Engineer: A cysteine sits among aromatic side chains in a pocket of our target, alkylmercury lyase from Mycobacteriales. The binder is a nanobody.

Target: MTAIDEKTLAYLLSPSRSGLDPSLFVPLLRLLAEGEPVTIAELATASGRSENTVRRGLSSVPDAEYDDDGRILGLALTLRPTPHRFTVAGRQLYTWCALDTLFFPALIGKAATIESTSPDSGISVRVTTGTDGTITSVQPDTAVLSLLIPDHDGPVRSSFCNQVHYFASREEAQPWLDAHPDGEVLDIEAAHRVGAAVASSMLAQADTADLDSVTQDAYSAP

Starting binder: EVQLVESGGGLVQPGGSLTLSCAASGSFVFLATMAWYRQAPGKKRELVAGISSGGTPDYADSVKGRFTISRDNAKNSVYLQMNSLRAEDTAVYYCAVIFRFYFYLEHWGQGTLVTVSS

Modelled complex:
Amino acid sequence: MTAIDEKTLAYLLSPSRSGLDPSLFVPLLRLLAEGEPVTIAELATASGRSENTVRRGLSSVPDAEYDDDGRILGLALTLRPTPHRFTVAGRQLYTWCALDTLFFPALIGKAATIESTSPDSGISVRVTTGTDGTITSVQPDTAVLSLLIPDHDGPVRSSFCNQVHYFASREEAQPWLDAHPDGEVLDIEAAHRVGAAVASSMLAQADTADLDSVTQDAYSAP
Amino acid sequence: EVQLVESGGGLVQPGGSLTLSCAASGSFVFLATMAWYRQAPGKKRELVAGISSGGTPDYADSVKGRFTISRDNAKNSVYLQMNSLRAEDTAVYYCAVIFRFYFYLEHWGQGTLVTVSS
Repeated sequence: MTAIDEKTLAYLLSPSRSGLDPSLFVPLLRLLAEGEPVTIAELATASGRSENTVRRGLSSVPDAEYDDDGRILGLALTLRPTPHRFTVAGRQLYTWCALDTLFFPALIGKAATIESTSPDSGISVRVTTGTDGTITSVQPDTAVLSLLIPDHDGPVRSSFCNQVHYFASREEAQPWLDAHPDGEVLDIEAAHRVGAAVASSMLAQADTADLDSVTQDAYSAP
Repeated sequence: EVQLVESGGGLVQPGGSLTLSCAASGSFVFLATMAWYRQAPGKKRELVAGISSGGTPDYADSVKGRFTISRDNAKNSVYLQMNSLRAEDTAVYYCAVIFRFYFYLEHWGQGTLVTVSS
């Protein structure tokens, strides 16, 4: 079986697997950053969208995390522990992947302290940001971030995030690179440039999307 | 911000060939799917071809065997080689950069006109 098949590409282009629109995602991040599970109604109010639109958006992210009452515990930013600790406004949260830590502060609009343990070895990497997402410290200064070029590892949903790690050094990351020939390791400045570009695009698109027409089968017209 | 610049459109006879190019700016483009869409007069925009960040192409049935999509990640560029052109290929062709994971981002070019007529 090829590493990349028609199902994988169809997933990337399918509206039902498109992920959450920035005009839903940005308010969701801000609500989760307050440290409590988020209801559908709260997200609808914060985003200015109907509950139906919110439910449809969430269905495009099957990895989203919920409590027993159906409240959102996490979608990339999460109340459930991961190796990526993300402290914002005095609240310790977590992210699904290392790259999230570098662009969420700009989306939330708050300074963050990040402490992430590398896979296998558990070596800690610590990053701090300002309110605009600018990196203010990195320890150790040799830290790098892995990034898998997504075409990725089969039909699983958000597996991109599971391959995005901090490492204390390029040397520590080498076994991961050897196991992932399509992967890349970036120094933190380069990873931050990627994250900053993502955040900028998300903020711009959060204000312009027609969320009630997310039911279109494709973004087929300007 | 991501900007997309298409080129290569023009007038061509049936059976002829054209190559469309699209240069994208943006530091995350290498992670994204790049695609060509087209819109004929009076019709909805439709997907013509897409290519994953890893270089795996896919095509609409109507263009399979005639069109080839490729990308150059170092230049953040995507190309559409169009051979054996037919009158029904006449459309404005749009380049798109599509980043879809747990969220999505889409960026669109302004379009380049392809006219196939004798």

The first trial is p.Gly54Arg/p.Phe101Leu. How does it fare?

Analyst: All structures and outcomes here are model predictions, untested by experiment. Binder Gly54 in CDR2 grazes target Ile149 and Asp151, while Phe101 in CDR3 rests on target Pro150 and Phe160. The pair is predicted to be helpful and gives us a new parent sequence. Arg54 hydrogen-bonds to the target's Ile149 backbone and forms a salt bridge with its Asp182, and Leu101 meets target Val156 and Phe160. Charge pairing may explain the gain, though neither mutation is isolated.

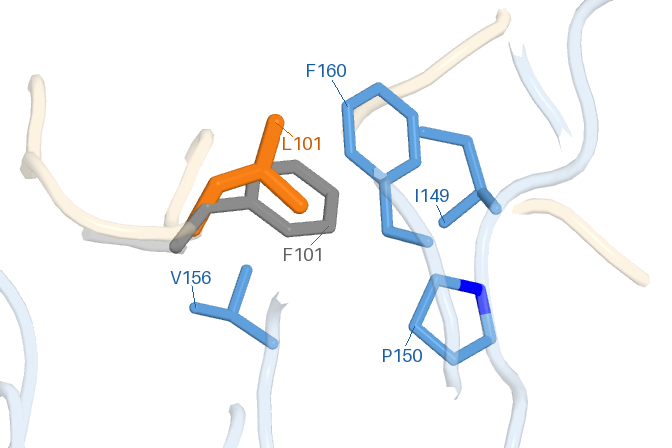
Binder p.Phe101Leu, old side chain gray and new orange, with target Pro150, Val156 and Phe160 in blue. Each close-up shows one of several predicted models, with close polar atoms joined by dashes; only those that persist from model to model count as bonds in the text.

Engineer: What about p.Leu31Thr/p.Arg100Ser?

Analyst: Leu31 in CDR1 lies against target Leu147 and Ile149, and Arg100 in CDR3 against target Tyr11 and Ser18. Replacing both is predicted to be very harmful. The variant has no reliable placement, so lost hydrophobic packing is only a guess.

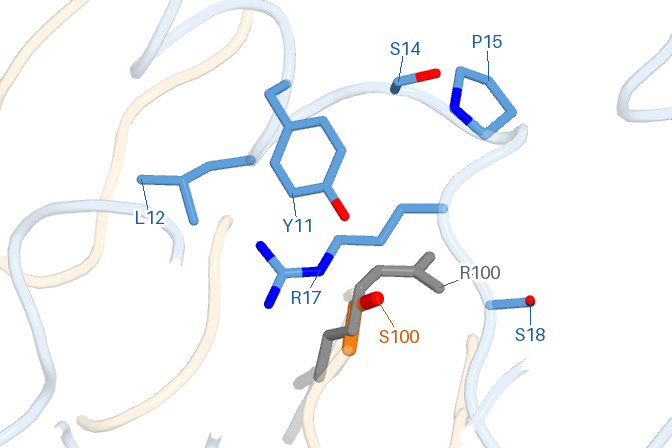
Binder p.Arg100Ser with target Tyr11, Arg17 and Ser18.

Engineer: And p.Phe30Ile/p.Tyr102Val?

Analyst: Phe30 in CDR1 touches target Glu184 and Val194. Tyr102 in CDR3 fills the target pocket around Phe25, Trp96 and Cys161, hydrogen-bonding to Asp100 there. This trial is predicted to be strongly harmful. Ile30 retains only Val194, while Val102 keeps a backbone bond to target Leu20 but loses Asp100 and much of the lining. An underfilled pocket probably contributes.

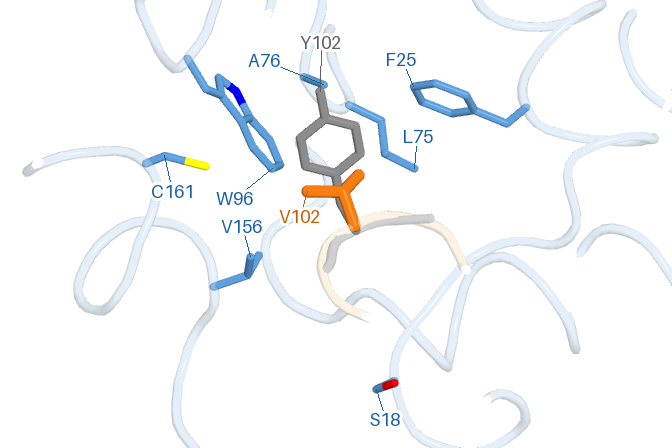
Binder p.Tyr102Val with target Phe25, Leu75, Trp96 and Cys161.

Engineer: What does p.Tyr102Asn do alone?

Analyst: It removes the same pocket-filling ring, and is predicted to be very harmful. No dependable complex emerges. Asparagine can hydrogen-bond, but presumably lacks tyrosine's reach and packing surface.

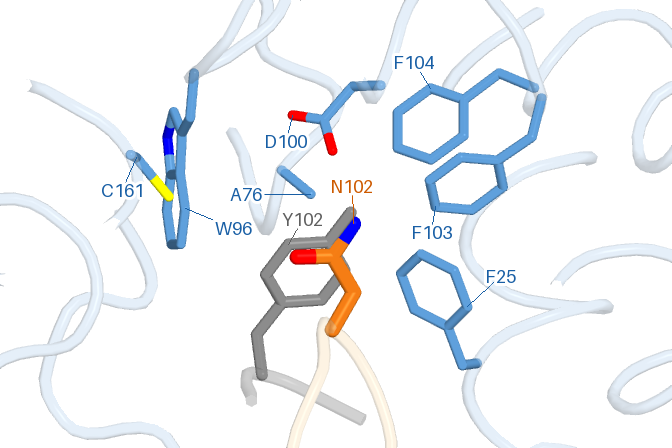
Binder p.Tyr102Asn, overlaid on the parent's pose, with target Phe25, Trp96 and Asp100.

Engineer: How about p.Ser27Asp/p.Thr33Met, in CDR1?

Analyst: Ser27 touches target Val194, and Thr33 skims target Leu12 and Leu13. Together the mutations are predicted to be helpful, and both join the parent sequence. Asp27 meets target Arg193, and Met33 settles against Leu12. Complementary charge, a longer hydrophobic side chain, or both could be responsible.

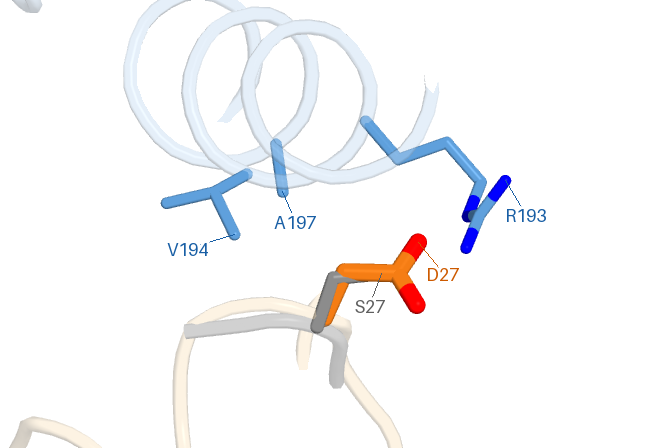
Binder p.Ser27Asp with target Arg193, Val194 and Ala197.

Engineer: What happens with p.Arg54Asn/p.Arg100Asn?

Analyst: Arg54 engages target Ile149, Asp151 and Asp182, and Arg100 leans on target Ser18. The change is predicted to be severely harmful. Asn100 hydrogen-bonds to Ser18, but Asn54 hardly reaches the target, so the missing salt bridge is a plausible cost.

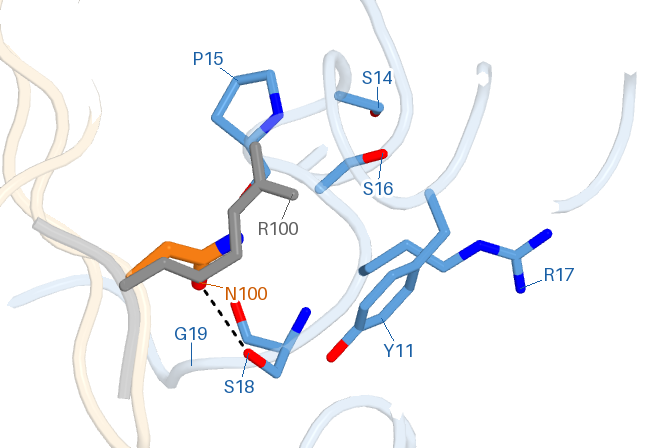
Binder p.Arg100Asn with target Arg17, Ser18 and Gly19.

Engineer: And p.Ser53Ala, in CDR2?

Analyst: Ser53 only brushes target Ile149. Alanine is predicted to be helpful and is carried forward. It makes little contact itself, but binder Phe30 gains target Ile149 and binder Leu31 gains target Pro150, while hydrogen bonds to target Asp151 disappear. The loops may settle differently, though the contacts offer no clear explanation.

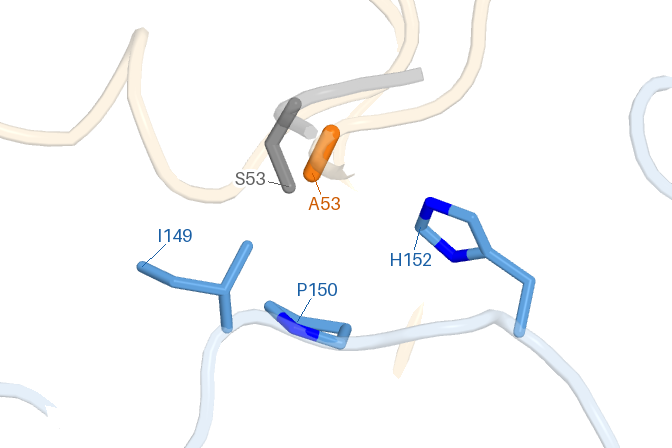
Binder p.Ser53Ala with target Ile149, Pro150 and His152.

Engineer: How does p.Tyr102Leu compare with that parent sequence?

Analyst: Tyr102 still sits in the pocket, bonded to target Asp100. Leucine is predicted to be very harmful. It touches target Phe25, Val61, Leu75 and Val156 but misses Trp96 and Asp100, suggesting that hydrophobicity alone is insufficient here.

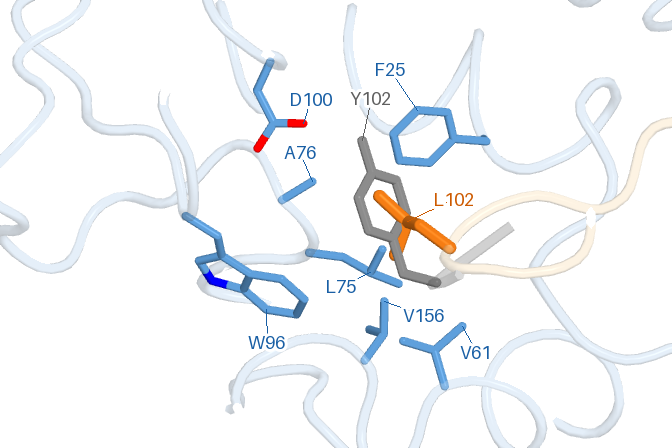
Binder p.Tyr102Leu with target Phe25, Leu75, Trp96 and Asp100.

Engineer: What of p.Thr56Phe/p.Tyr102Ile?

Analyst: Thr56 in CDR2 grazes target Leu9, and Tyr102 occupies the pocket. This combination is predicted to be strongly harmful. There is no trustworthy placement to inspect, although the earlier single mutations make the loss of tyrosine a likely cause.

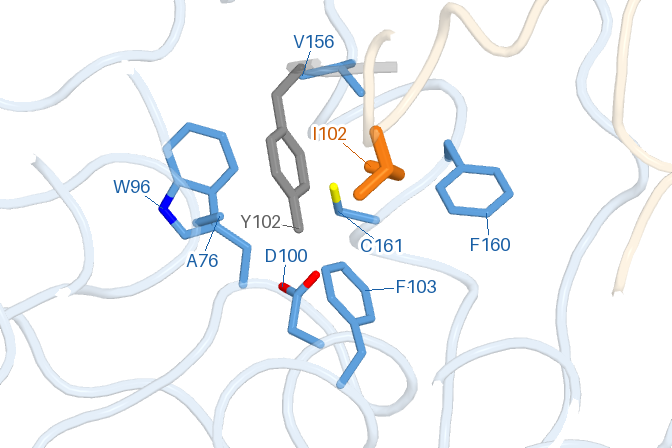
Binder p.Tyr102Ile, overlaid on the parent's pose, with target Trp96, Asp100 and Cys161.

Engineer: And p.Arg100Trp/p.Tyr102Gly?

Analyst: Binder Arg100 hydrogen-bonds to the target backbone at Leu12 and Arg17, and Tyr102 to target Asp100. The trial is predicted to be harmful. The binder shifts, Gly102 keeps only the backbone bond to target Leu20, and Trp100 reaches target Leu99, Phe103 and Val198. That new packing may partly offset the missing ring.

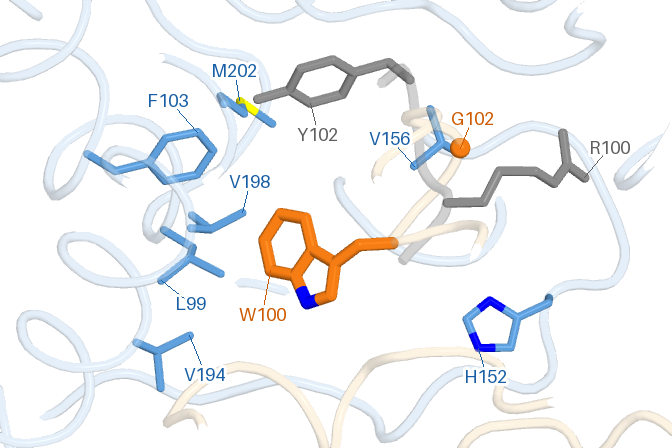
Binder p.Arg100Trp/p.Tyr102Gly with target Leu99, Phe103 and Val198.

Engineer: How does p.Arg54His/p.Phe103Val fare?

Analyst: Arg54 now forms salt bridges with target Asp151 and Asp182, while binder Phe103 in CDR3 covers target Val198 and Met202. Exchanging them is predicted to be harmful. His54 hydrogen-bonds to the target backbone but makes no salt bridge, as expected of a mostly neutral side chain. Val103 trades Val198 for target Pro22 and Phe25. Either loss could matter.

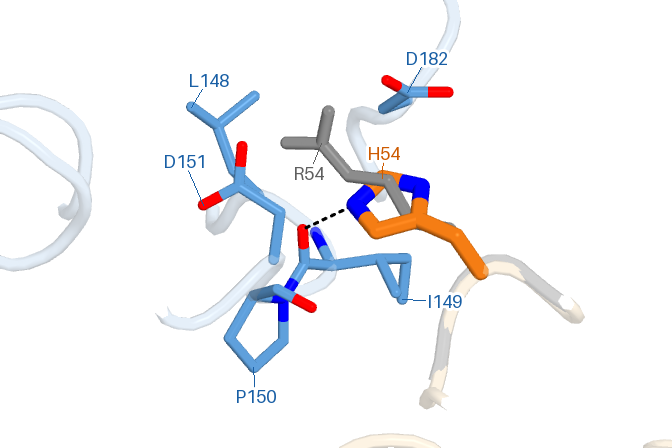
Binder p.Arg54His with target Ile149, Pro150, Asp151 and Asp182.

Engineer: What about p.Met33Thr/p.Leu101Arg?

Analyst: Met33 nestles among target Leu9, Leu12, Leu13 and His152, and Leu101 touches target Val156 and Phe160. These mutations are predicted to be very harmful, and the binder's position becomes uncertain. A charge on that hydrophobic patch seems the larger problem, since earlier parent sequences accommodate Thr33.

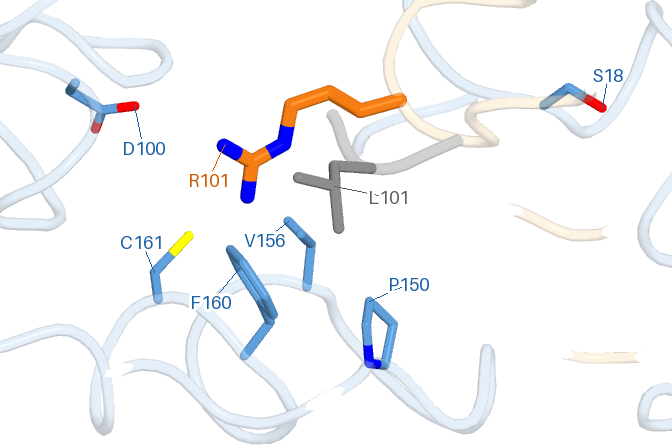
Binder p.Leu101Arg, overlaid on the parent's pose, with target Val156 and Phe160.

Engineer: And p.Phe28Tyr, in CDR1?

Analyst: Phe28 lies along a target helix at Ala197, Val198 and Ser201. Tyrosine is predicted to be harmless but essentially neutral, so the parent sequence stays. It preserves those contacts and hydrogen-bonds to Ser201, while binder His107 loses its own bond to that serine. The two effects may cancel.

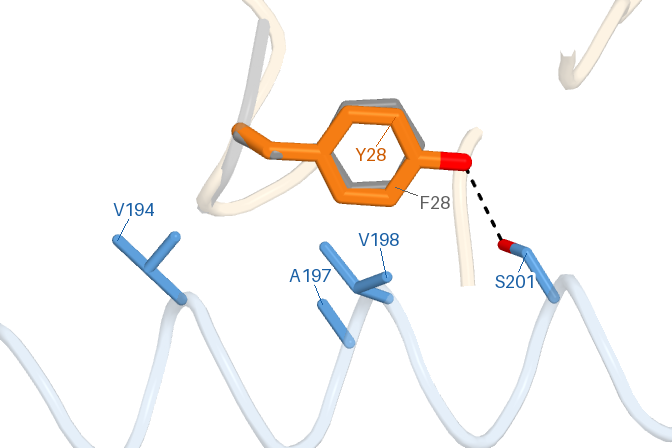
Binder p.Phe28Tyr with target Ala197, Val198 and Ser201.

Engineer: What does p.Arg54Phe/p.His107Gln do?

Analyst: Arg54 pairs with the target's aspartates, and His107 in CDR3 bonds to target Ser201. The result is predicted to be severely harmful, with no credible complex to examine. Phenylalanine probably suits the acidic patch poorly, but its effect cannot be separated from glutamine's.

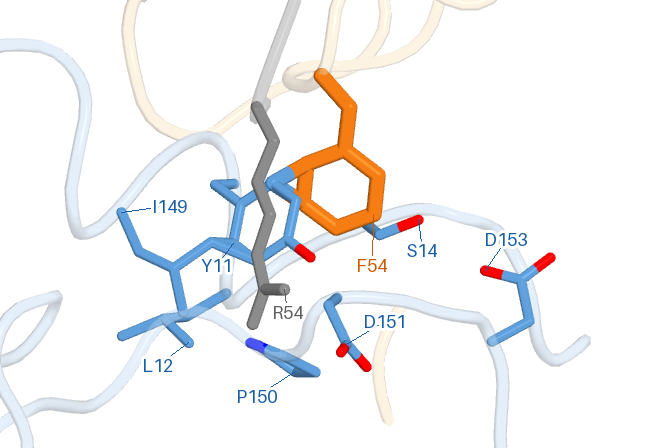
Binder p.Arg54Phe with target Ile149, Pro150 and Asp151.

Engineer: How about p.Pro57Phe/p.Tyr102Asn?

Analyst: Pro57 in CDR2 skims target Leu9, while Tyr102 holds the pocket. This pair is predicted to be very harmful and cannot be placed reliably. Asn102 alone behaves likewise in an earlier parent sequence, so we learn little about Phe57.

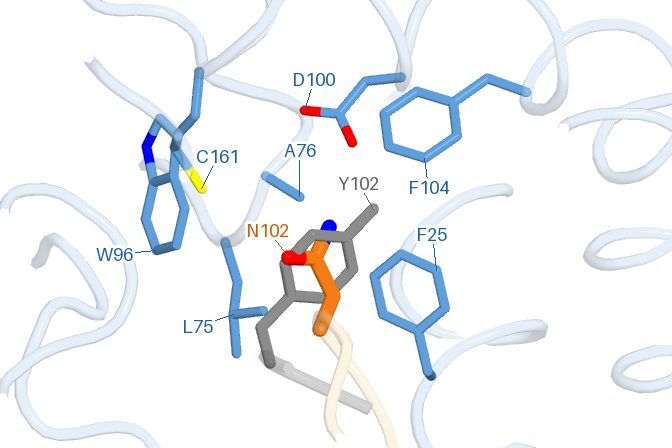
Binder p.Tyr102Asn, overlaid on the parent's pose, with target Leu75, Trp96 and Asp100.

Engineer: And p.Phe28Ile/p.Arg54Asn?

Analyst: Phe28 rests on the target helix, and Arg54 bridges target Asp151 and Asp182. Changing both is predicted to be strongly harmful. The binder shifts, Ile28 loses target Ser201, and Asn54 makes only glancing contact. Lost charge pairing would fit every replacement of Arg54, though each comes with another mutation.

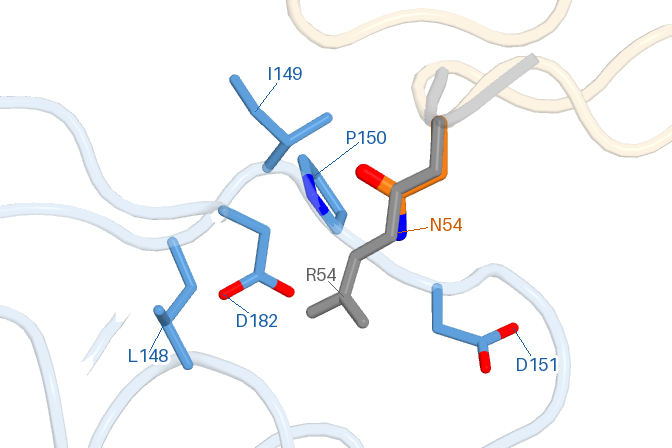
Binder p.Arg54Asn with target Ile149, Asp151 and Asp182.

Engineer: Which variant is best overall?

Analyst: The one carrying p.Ser27Asp/p.Thr33Met/p.Ser53Ala/p.Gly54Arg/p.Phe101Leu. It is predicted to be far better than the start, with a confidently modelled interface.

Final binder: EVQLVESGGGLVQPGGSLTLSCAASGDFVFLAMMAWYRQAPGKKRELVAGISARGTPDYADSVKGRFTISRDNAKNSVYLQMNSLRAEDTAVYYCAVIFRLYFYLEHWGQGTLVTVSS

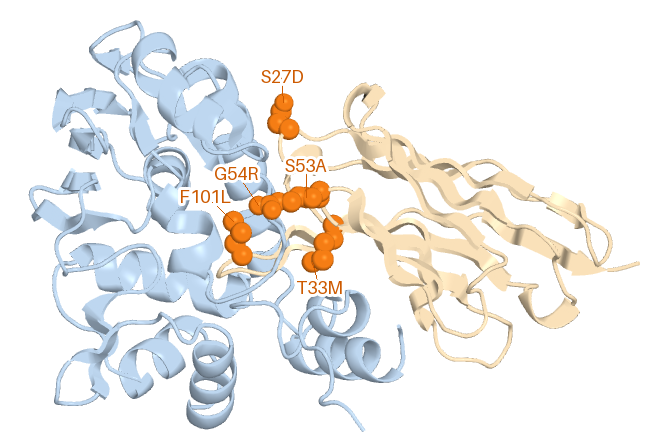
The whole final complex, target pale blue and binder pale orange, with side chains that differ from the start as orange spheres.

Engineer: What does this target want from a binder?

Analyst: Most clearly, the predictions favor tyrosine at binder position 102, with its ring against target Phe25 and Trp96 and a hydrogen bond to target Asp100. They also favor arginine at 54, facing target Asp151 and Asp182, and a small alanine at 53.

Around these, the favored design is largely hydrophobic. Binder Leu101 covers target Val156 and Phe160, Met33 meets the target's N-terminal leucines, and Phe30 and Leu31 lie on target Ile149. Binder Phe103 and either phenylalanine or tyrosine at 28 cover the helix around target Val198, where Asp27 pairs with target Arg193. Support for positions other than 28, 53 and 102 comes from paired mutations and is less certain.

The predictions argue against smaller or aliphatic residues at 102 and, more tentatively, against removing the charge at 54, replacing the arginine at 100, adding a charge at 101, or shrinking the surrounding hydrophobic side chains.